# Mutating a nanobody against an S1 motif protein

The target was an S1 motif domain-containing protein from Entomoplasmatales.

Target sequence, possibly a single domain of the protein: MINQIVKAKITDIAPFGAFCAVELDGKTYKGLIHISEIANEFIRDINEFIEPGQEVEVKILSIDEAKNQLKLSIKQVNND

Starting nanobody, numbered sequentially along the chain: QVQLVESGGGSVQAGGSLRLSCAASGQGFILPAMGWFRQAPGKEREGVAALKVVTRQTYYADSVKGRFTVSLDNAKNTVYLQMNSLKPEDTALYYCAAAERKPKDPLDPSEYSYWGQGTQVTVSA

In silico complex, binder last:
């Protein structure tokens, strides 16, 4: 599952990143996309790039199975 | 101040290919969208292809779908337009543009704040 590209539905935007939901194998995980994983360049306002309700492709960086939590990246989806 | 420099224009026969490049410089922050626009003599400027920079979602005018591809090379701050199966009606001055804010219609020229000087594409029958 780590390094897998999946779809995430954005639920909330915060100054430090975006929260989302990911469905994997019939189970719902809570995800965080830290602002440093959205882009390498400075982001003035995350809301100019993603919004709640949007589905985006993300790469799974780590999994906390006990808490059903994922750390995710947008920028690494297109980074081989 | 964002600067956009297009290159790769030229003359080609119908059915040929060209690759346009747009190098971006001059800002220390990311912009939400970049796109390609064109203007033929006597016509209004129209959207050709656009890309949302973070999510890489792409948008194409119906007249170019399946023939043109927009892409981004983050490492070079460069947006490309690969134009295949070119037709005489593709003849125009092609402009690179960047949006200051998230566009509602990525192919609408009025949503874009920064513009290059244009590169000519001429397709002969």
């Amino acid at each position: 599952m780590i390094n897998q590209i999946v779809k995430a539905k954005i639920t909330d935007i915060a100054p430090f990143g975006a929260f989302c939901a990911v469905e994997l194998d019939g189970k719902t995980y809570k995800g965080l996309i830290h602002i440093s994983e959205i882009a390498n360049e400075f982001i003035r306002d995350i809301n100019e790039f993603i919004e709640p309700g949007q589905e985006v492709e993300v790469k799974i960086l780590s999994i906390d199975e006990a808490k059903n939590q994922l750390k995710l990246s947008i920028k690494q989806v297109n980074n081989d | 101040q964002v600067q956009l420099v297009e290159s790769g224009g030229g003359s080609v026969q119908a059915g040929g290919s060209l690759r346009l490049s747009c190098a971006a410089s001059g800002q220390g922050f990311i912009l939400p969208a970049m796109g390609w626009f064109r203007q033929a003599p006597g016509k209004e400027r129209e959207g050709v292809a656009a890309l949302k920079v973070v999510t890489r979602q792409t948008y194409y005018a119906d007249s170019v779908k399946g023939r043109f591809t927009v892409s981004l090379d983050n490492a070079k701050n460069t947006v490309y337009l690969q134009m295949n199966s070119l037709k005489p009606e593709d003849t125009a001055l092609y402009y690179c543009a960047a949006a200051e804010r998230k566009p509602k219609d990525p192919l609408d020229p009025s949503e874009y704040s920064y513009w290059g000087q244009g590169t000519q594409v001429t397709v002969s029958a």

All structures and outcomes described here are predictions from a structural model, and none has been verified by measurement.

1. Changing phenylalanine 29 to aspartate and isoleucine 30 to glycine, both in CDR1, gave a far weaker predicted binder than the starting design. Phe29 had rested against the target's Phe42 and Arg44. Ile30 had touched the target's Glu41, Ile43 and Phe49, with a backbone hydrogen bond to Phe42. The variant could not be placed reliably on the target, perhaps because so much nonpolar surface was removed at once.

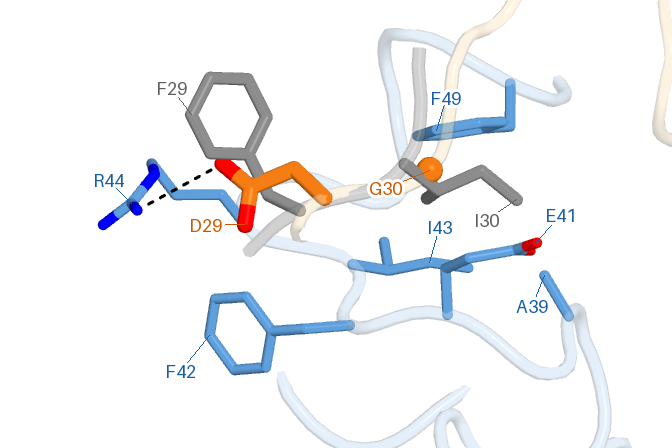
Phenylalanine 29 to aspartate and isoleucine 30 to glycine near the target's Phe42, Arg44 and Phe49, with old side chains in gray, new ones in orange and target residues in blue. Only one of the repeated predictions is pictured each time, with dashes for its possible hydrogen bonds; a bond that most other predictions lack is treated as absent in the text.

2. When the binder carried glutamate 100 to aspartate and glutamate 111 to aspartate, both in CDR3, its predicted affinity rose. Asp100 kept the salt bridge to the target's Arg44 and added a hydrogen bond involving the backbone. Position 111 had no lasting target contact in either form. The shorter acid at 100 may have let the loop settle closer, though neither mutation was tested alone. This became the best design so far.

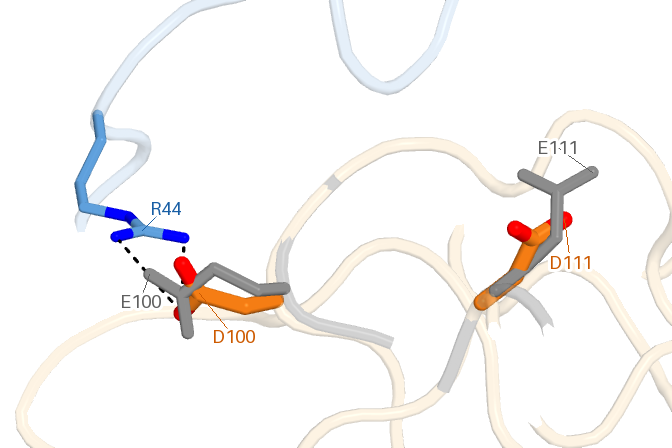
Glutamates 100 and 111 to aspartate, with the target's Arg44.

3. Versus the best design so far, the isoleucine 30 to lysine variant was predicted to be about equally good. Lys30 kept the contacts with the target's Glu41 and Phe49 and the backbone bond to Phe42. It traded Ile43 for Ala39 and formed a salt bridge with Glu41. The new charge pair may simply have offset the lost packing, and Ile30 stayed.

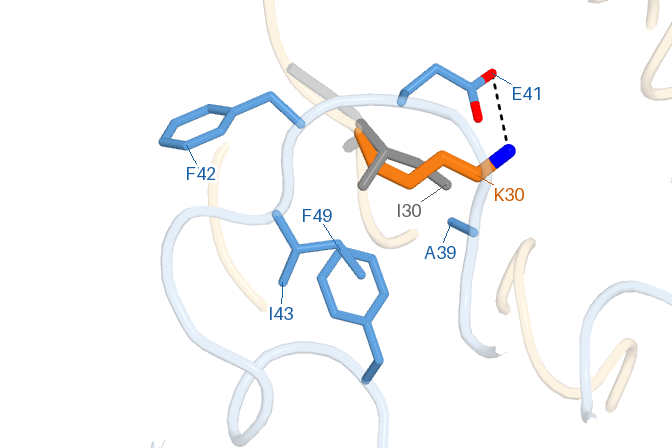
Isoleucine 30 to lysine among the target's Ala39, Glu41, Ile43 and Phe49.

4. Our calculations indicated that isoleucine 30 to tyrosine with aspartate 100 to glutamine strongly disfavored complex formation. No dependable binding arrangement emerged. Neutral glutamine cannot reproduce Asp100's salt bridge to the target's Arg44, and a tyrosine ring may be too bulky for the spot beside the target's Ile43 and Phe49. Either could have been responsible.

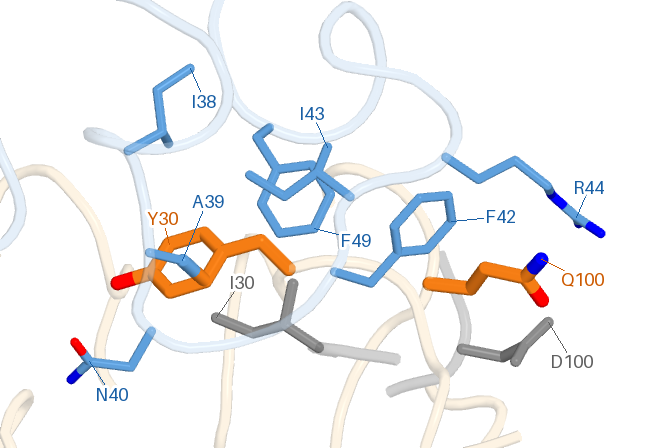
Isoleucine 30 to tyrosine and aspartate 100 to glutamine, with the target's Phe42, Ile43, Arg44 and Phe49.

5. Combining isoleucine 30 to lysine, valine 53 to threonine and proline 106 to leucine gave a far stronger predicted binder. Lys30 again paired with the target's Glu41. In CDR2, Thr53 grazed the target's Phe49, where valine had made no lasting contact, while position 106 in CDR3 remained uninvolved. Since Lys30 alone had been neutral, the gain seemed to need at least one of the other mutations, though their contacts hardly explain it. All three were carried forward.

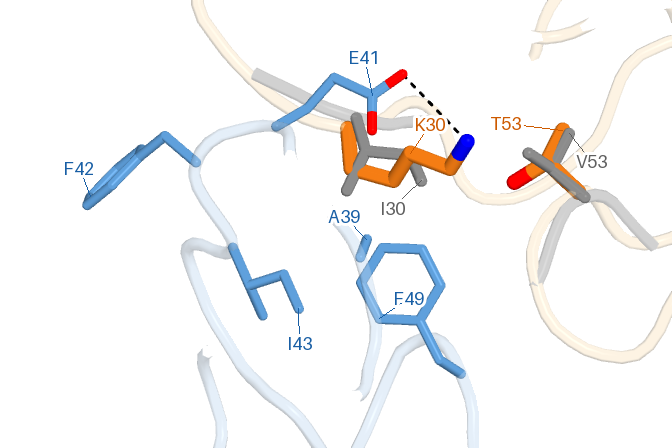
Isoleucine 30 to lysine and valine 53 to threonine, with the target's Ala39, Glu41 and Phe49.

6. With leucine 31 to proline in CDR1, the binder's computed affinity fell. Both residues only brushed the target's Phe49, and the losses lay elsewhere. The binder's Pro32 came away from Phe49, and its framework residue Asn74 lost a hydrogen bond to the target's Glu41. Proline restricts the backbone, so a second one beside Pro32 may have reshaped the loop.

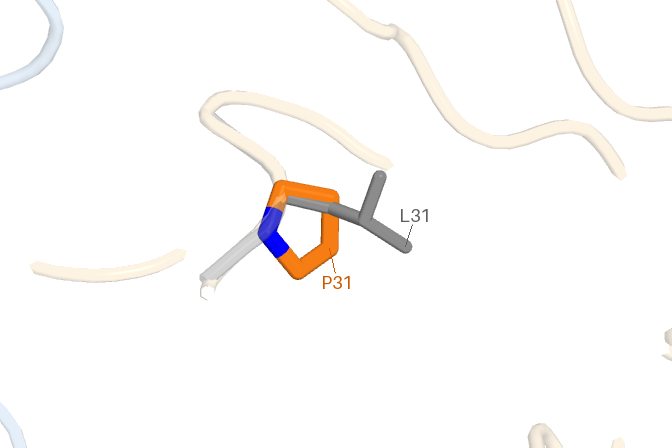
Leucine 31 to proline, with no target residue near enough to be drawn.

7. The variant with proline 32 to tyrosine, aspartate 100 to glutamine and lysine 102 to asparagine was predicted to bind far more weakly than the best design so far. It found no convincing position on the target. Pro32 had lain against the target's Phe49, Asp100 had paired with Arg44, and Lys102 had engaged Glu48 and Glu51. As in variant 4, the acid at 100 was gone, but that was only one of several possible causes.

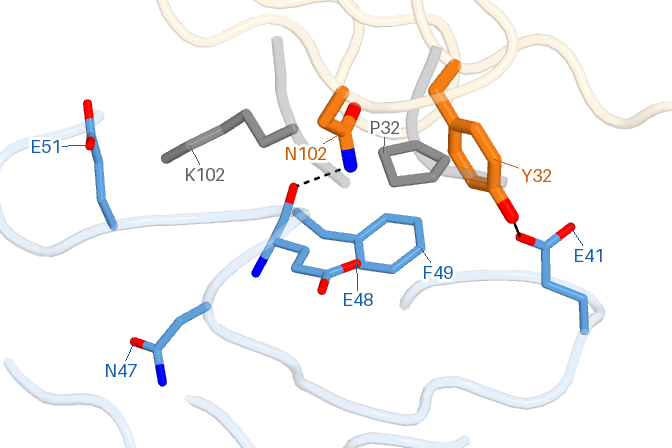
Lysine 102 to asparagine and proline 32 to tyrosine, with the target's Glu48, Phe49 and Glu51.

8. In our calculations, lysine 102 to asparagine on its own favored complex formation. Asn102 gave up the salt bridge to the target's Glu51, yet still lay against Glu48 and hydrogen-bonded to it through the backbone. The contacts show no obvious gain, although an exposed salt bridge on a long, flexible side chain can be worth little. The result shifted suspicion for variant 7 toward Tyr32 and Gln100. Asn102 joined the best design so far.

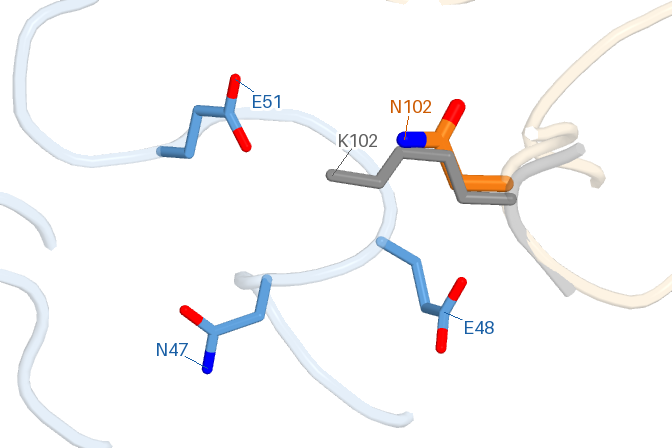
Lysine 102 to asparagine beside the target's Asn47, Glu48 and Glu51.

9. Mutating glycine 28 to leucine and phenylalanine 29 to glutamine produced a much weaker predicted binder. Gly28 had lightly touched the target's Phe42, while Phe29 had met both Phe42 and Arg44. The modelled complex was too uncertain to yield new contacts. Losing the aromatic ring was a plausible cause, as was crowding from a side chain where glycine had none.

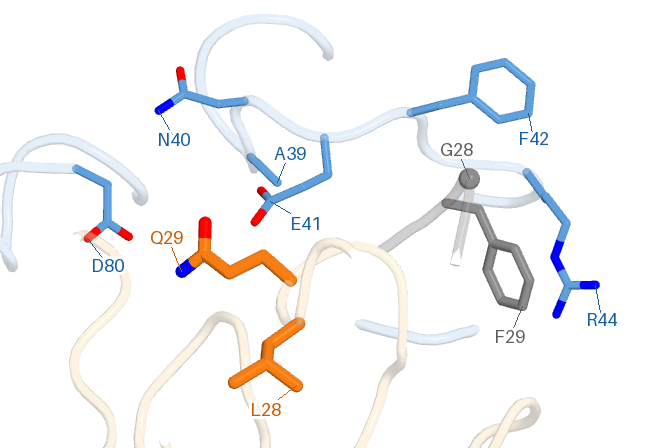
Glycine 28 to leucine and phenylalanine 29 to glutamine, laid onto the earlier design's pose near the target's Glu41, Phe42 and Arg44.

10. When the binder took on valine 54 to leucine, threonine 55 to tyrosine and arginine 101 to asparagine, its expected affinity dropped sharply. In CDR2, Val54 had nestled among the target's Ile38, Phe49 and Ile74, with Thr55 skimming Phe49, Ile50, Gln54 and Val56. In CDR3, Arg101 had leaned on the target's Glu48. The variant had no trustworthy placement. Larger CDR2 side chains may have overfilled the site, but the change at 101 could also have mattered.

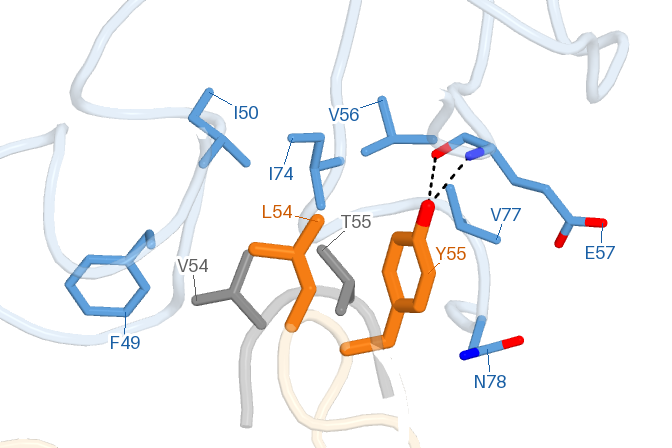
Valine 54 to leucine and threonine 55 to tyrosine, with the target's Phe49, Ile50, Val56 and Ile74.

11. Against the best design so far, the variant with phenylalanine 29 to proline, lysine 30 to leucine and arginine 56 to glycine was predicted to be far weaker. It could not be docked with any certainty. The mutations removed the ring beside the target's Phe42, the charge paired with Glu41, and the CDR2 arginine that had touched Asn78 and formed a salt bridge with Asp80. Their separate effects could not be told apart.

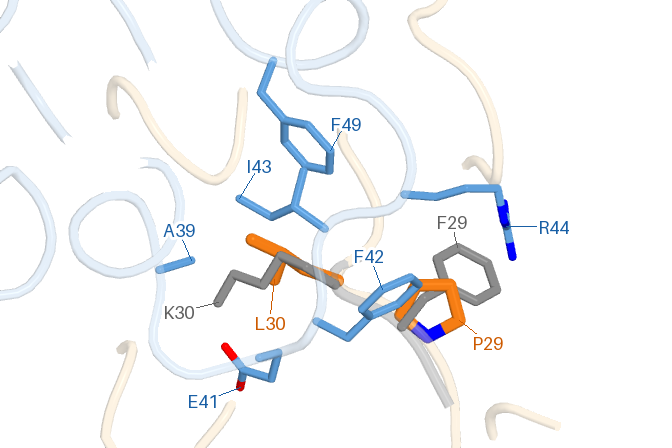
Lysine 30 to leucine and phenylalanine 29 to proline, with the target's Glu41, Phe42, Arg44 and Phe49.

12. The model indicated that phenylalanine 29 to tyrosine with lysine 30 to arginine strongly disfavored complex formation. Tyr29 still met the target's Phe42 and Arg44, and Arg30 kept all of lysine's contacts while adding a salt bridge to the target's Asp80. The contacts therefore do not explain the result. Conservative mutations and an extra charge pair were no guarantee of a better prediction.

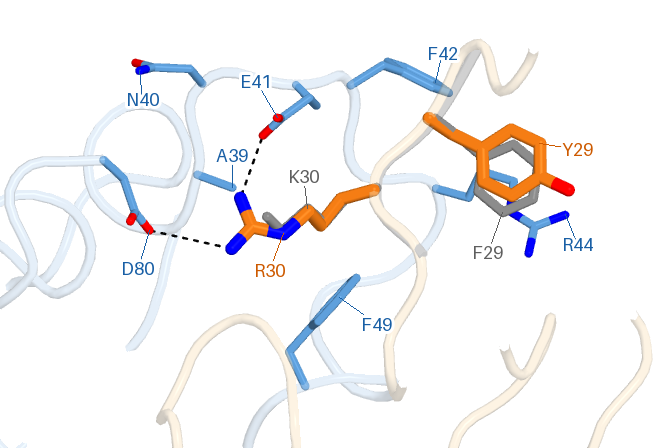
Lysine 30 to arginine and phenylalanine 29 to tyrosine, with the target's Glu41, Phe42, Arg44 and Asp80.

13. Together, lysine 30 to isoleucine, threonine 58 to arginine and aspartate 100 to lysine made a far weaker predicted binder. Ile30 regained the target's Ile43 but lacked the salt bridge to Glu41, and position 58 in CDR2 had no lasting contact either way. Lys100 lost hold of the target's Arg44, as might be expected of like charges. The binder's Arg56 also lost its salt bridge to Asp80, and its Asn74 left Glu41 and Asp80. The charge reversal was a likely contributor, though it was not isolated.

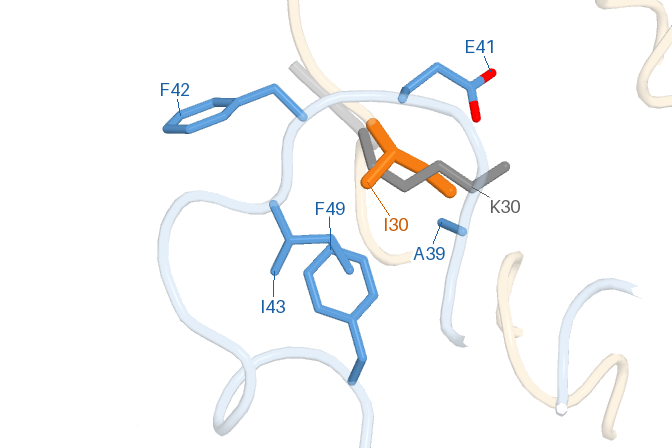
Lysine 30 to isoleucine among the target's Ala39, Glu41, Ile43 and Phe49.

14. With lysine 30 to leucine as the only mutation, predicted affinity fell steeply. Leu30 still touched the target's Glu41 and Phe49 and kept the backbone bond to Phe42, but lost Ala39 and the Glu41 salt bridge. The binder's Asn74 also let go of Glu41, while its Pro32 picked up Glu48. Charge was probably not the whole story, since isoleucine had matched lysine in variant 3. Leucine offered neither lysine's salt bridge nor isoleucine's contact with Ile43.

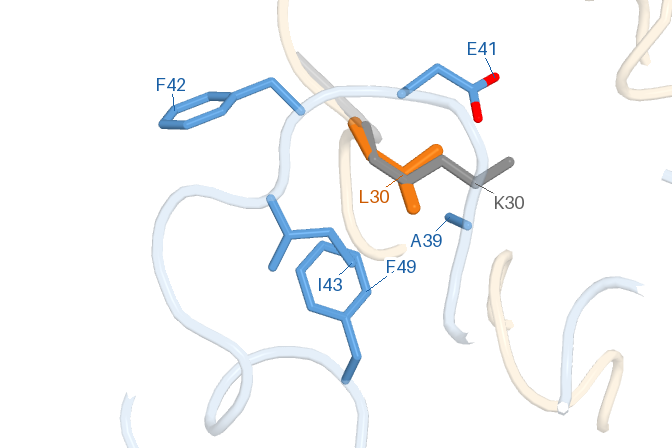
Lysine 30 to leucine beside the target's Ala39, Glu41, Phe42 and Phe49.

15. Compared with the best design so far, the phenylalanine 29 to leucine variant was a much weaker binder in the model. Leu29 reached the target's Phe42 but not Arg44. The binder's Gly28 gained a backbone hydrogen bond to Phe42 and its Thr55 settled against the target's Val56. However, its Arg56 lost the Asp80 salt bridge, and its Asn74 parted from Glu41 and Asp80. A flat ring can lie against both an aromatic residue and an arginine, and without one the binder seemed to shift.

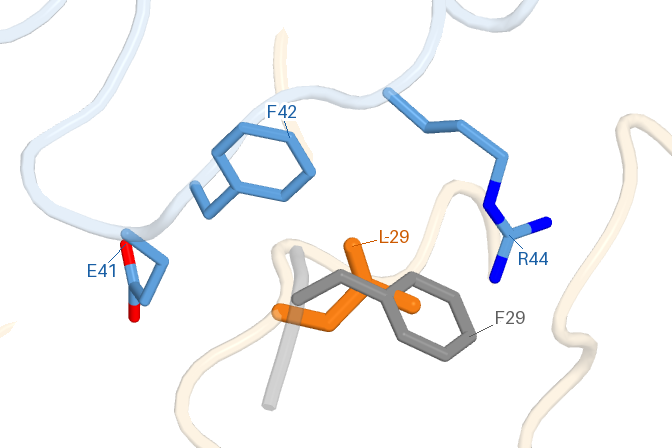
Phenylalanine 29 to leucine, with the target's Glu41, Phe42 and Arg44.

16. Our calculations showed phenylalanine 29 to isoleucine with arginine 56 to lysine to be highly unfavorable for complex formation. Like leucine, Ile29 kept the target's Phe42 and missed Arg44. Lys56 merely brushed the target's Asn79, giving up Asn78 and Asp80. Although the binder's Thr55 gained contact with the target's Val56, its Asp100 lost Arg44 and its Asn74 lost the bond to Glu41. The target's Arg44 was thus left without either of its usual partners.

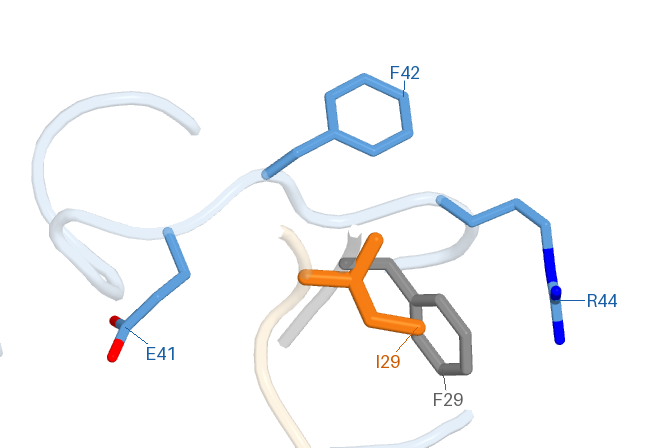
Phenylalanine 29 to isoleucine, with the target's Glu41, Phe42 and Arg44.

17. Changing valine 54 to alanine and arginine 56 to methionine gave a far weaker predicted binder. Ala54 still reached the target's Phe49 but fell short of Ile38 and Ile74. Uncharged Met56 only grazed Asn78 and could not form the salt bridge to Asp80, and the binder's Asn74 lost Glu41 and Asp80. Both poorer nonpolar filling and the missing charge may have contributed.

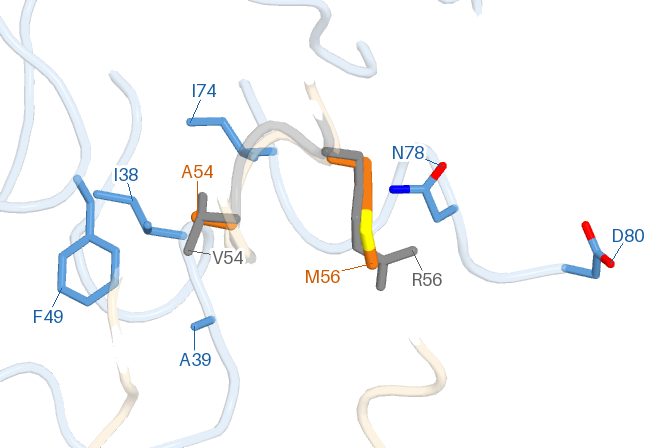
Valine 54 to alanine and arginine 56 to methionine, with the target's Ile38, Phe49, Ile74, Asn78 and Asp80.

The best design overall was variant 8, which had a confidently modelled interface and was predicted to bind far better than the starting nanobody. It carried isoleucine 30 to lysine, valine 53 to threonine, glutamate 100 to aspartate, lysine 102 to asparagine, proline 106 to leucine and glutamate 111 to aspartate.

Its sequence was: QVQLVESGGGSVQAGGSLRLSCAASGQGFKLPAMGWFRQAPGKEREGVAALKTVTRQTYYADSVKGRFTVSLDNAKNTVYLQMNSLKPEDTALYYCAAADRNPKDLLDPSDYSYWGQGTQVTVSA

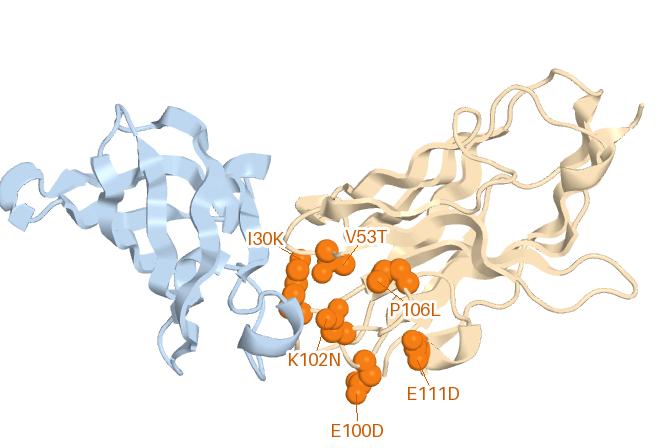
The whole final complex, with the target in pale blue, the binder in pale orange and the side chains that differ from the start as orange spheres.

At the target's loop from Ala39 to Arg44, the predictions favored phenylalanine at binder position 29, spanning Phe42 and Arg44. They favored lysine at 30, pairing with Glu41 while its backbone bonded to Phe42, although isoleucine did as well in an earlier design. Position 100 seemed best served by a short acid facing Arg44.

On the target's nonpolar patch of Ile38, Phe49 and Ile74, the favored design placed a compact valine at binder position 54, with Pro32 also against Phe49. The binder's Arg56 and Asn74 held the target's Asp80, with Asn74 also bonding to Glu41. Arg101 and Asn102 lay against the target's Glu48, and position 102 needed no positive charge.

The clearest things to avoid, each predicted to weaken binding on its own, were leucine at 29 or 30 and proline at 31. Variants that removed the acid at 100, resized Val54 or replaced Arg56 also fared much worse in the model, though always alongside other mutations.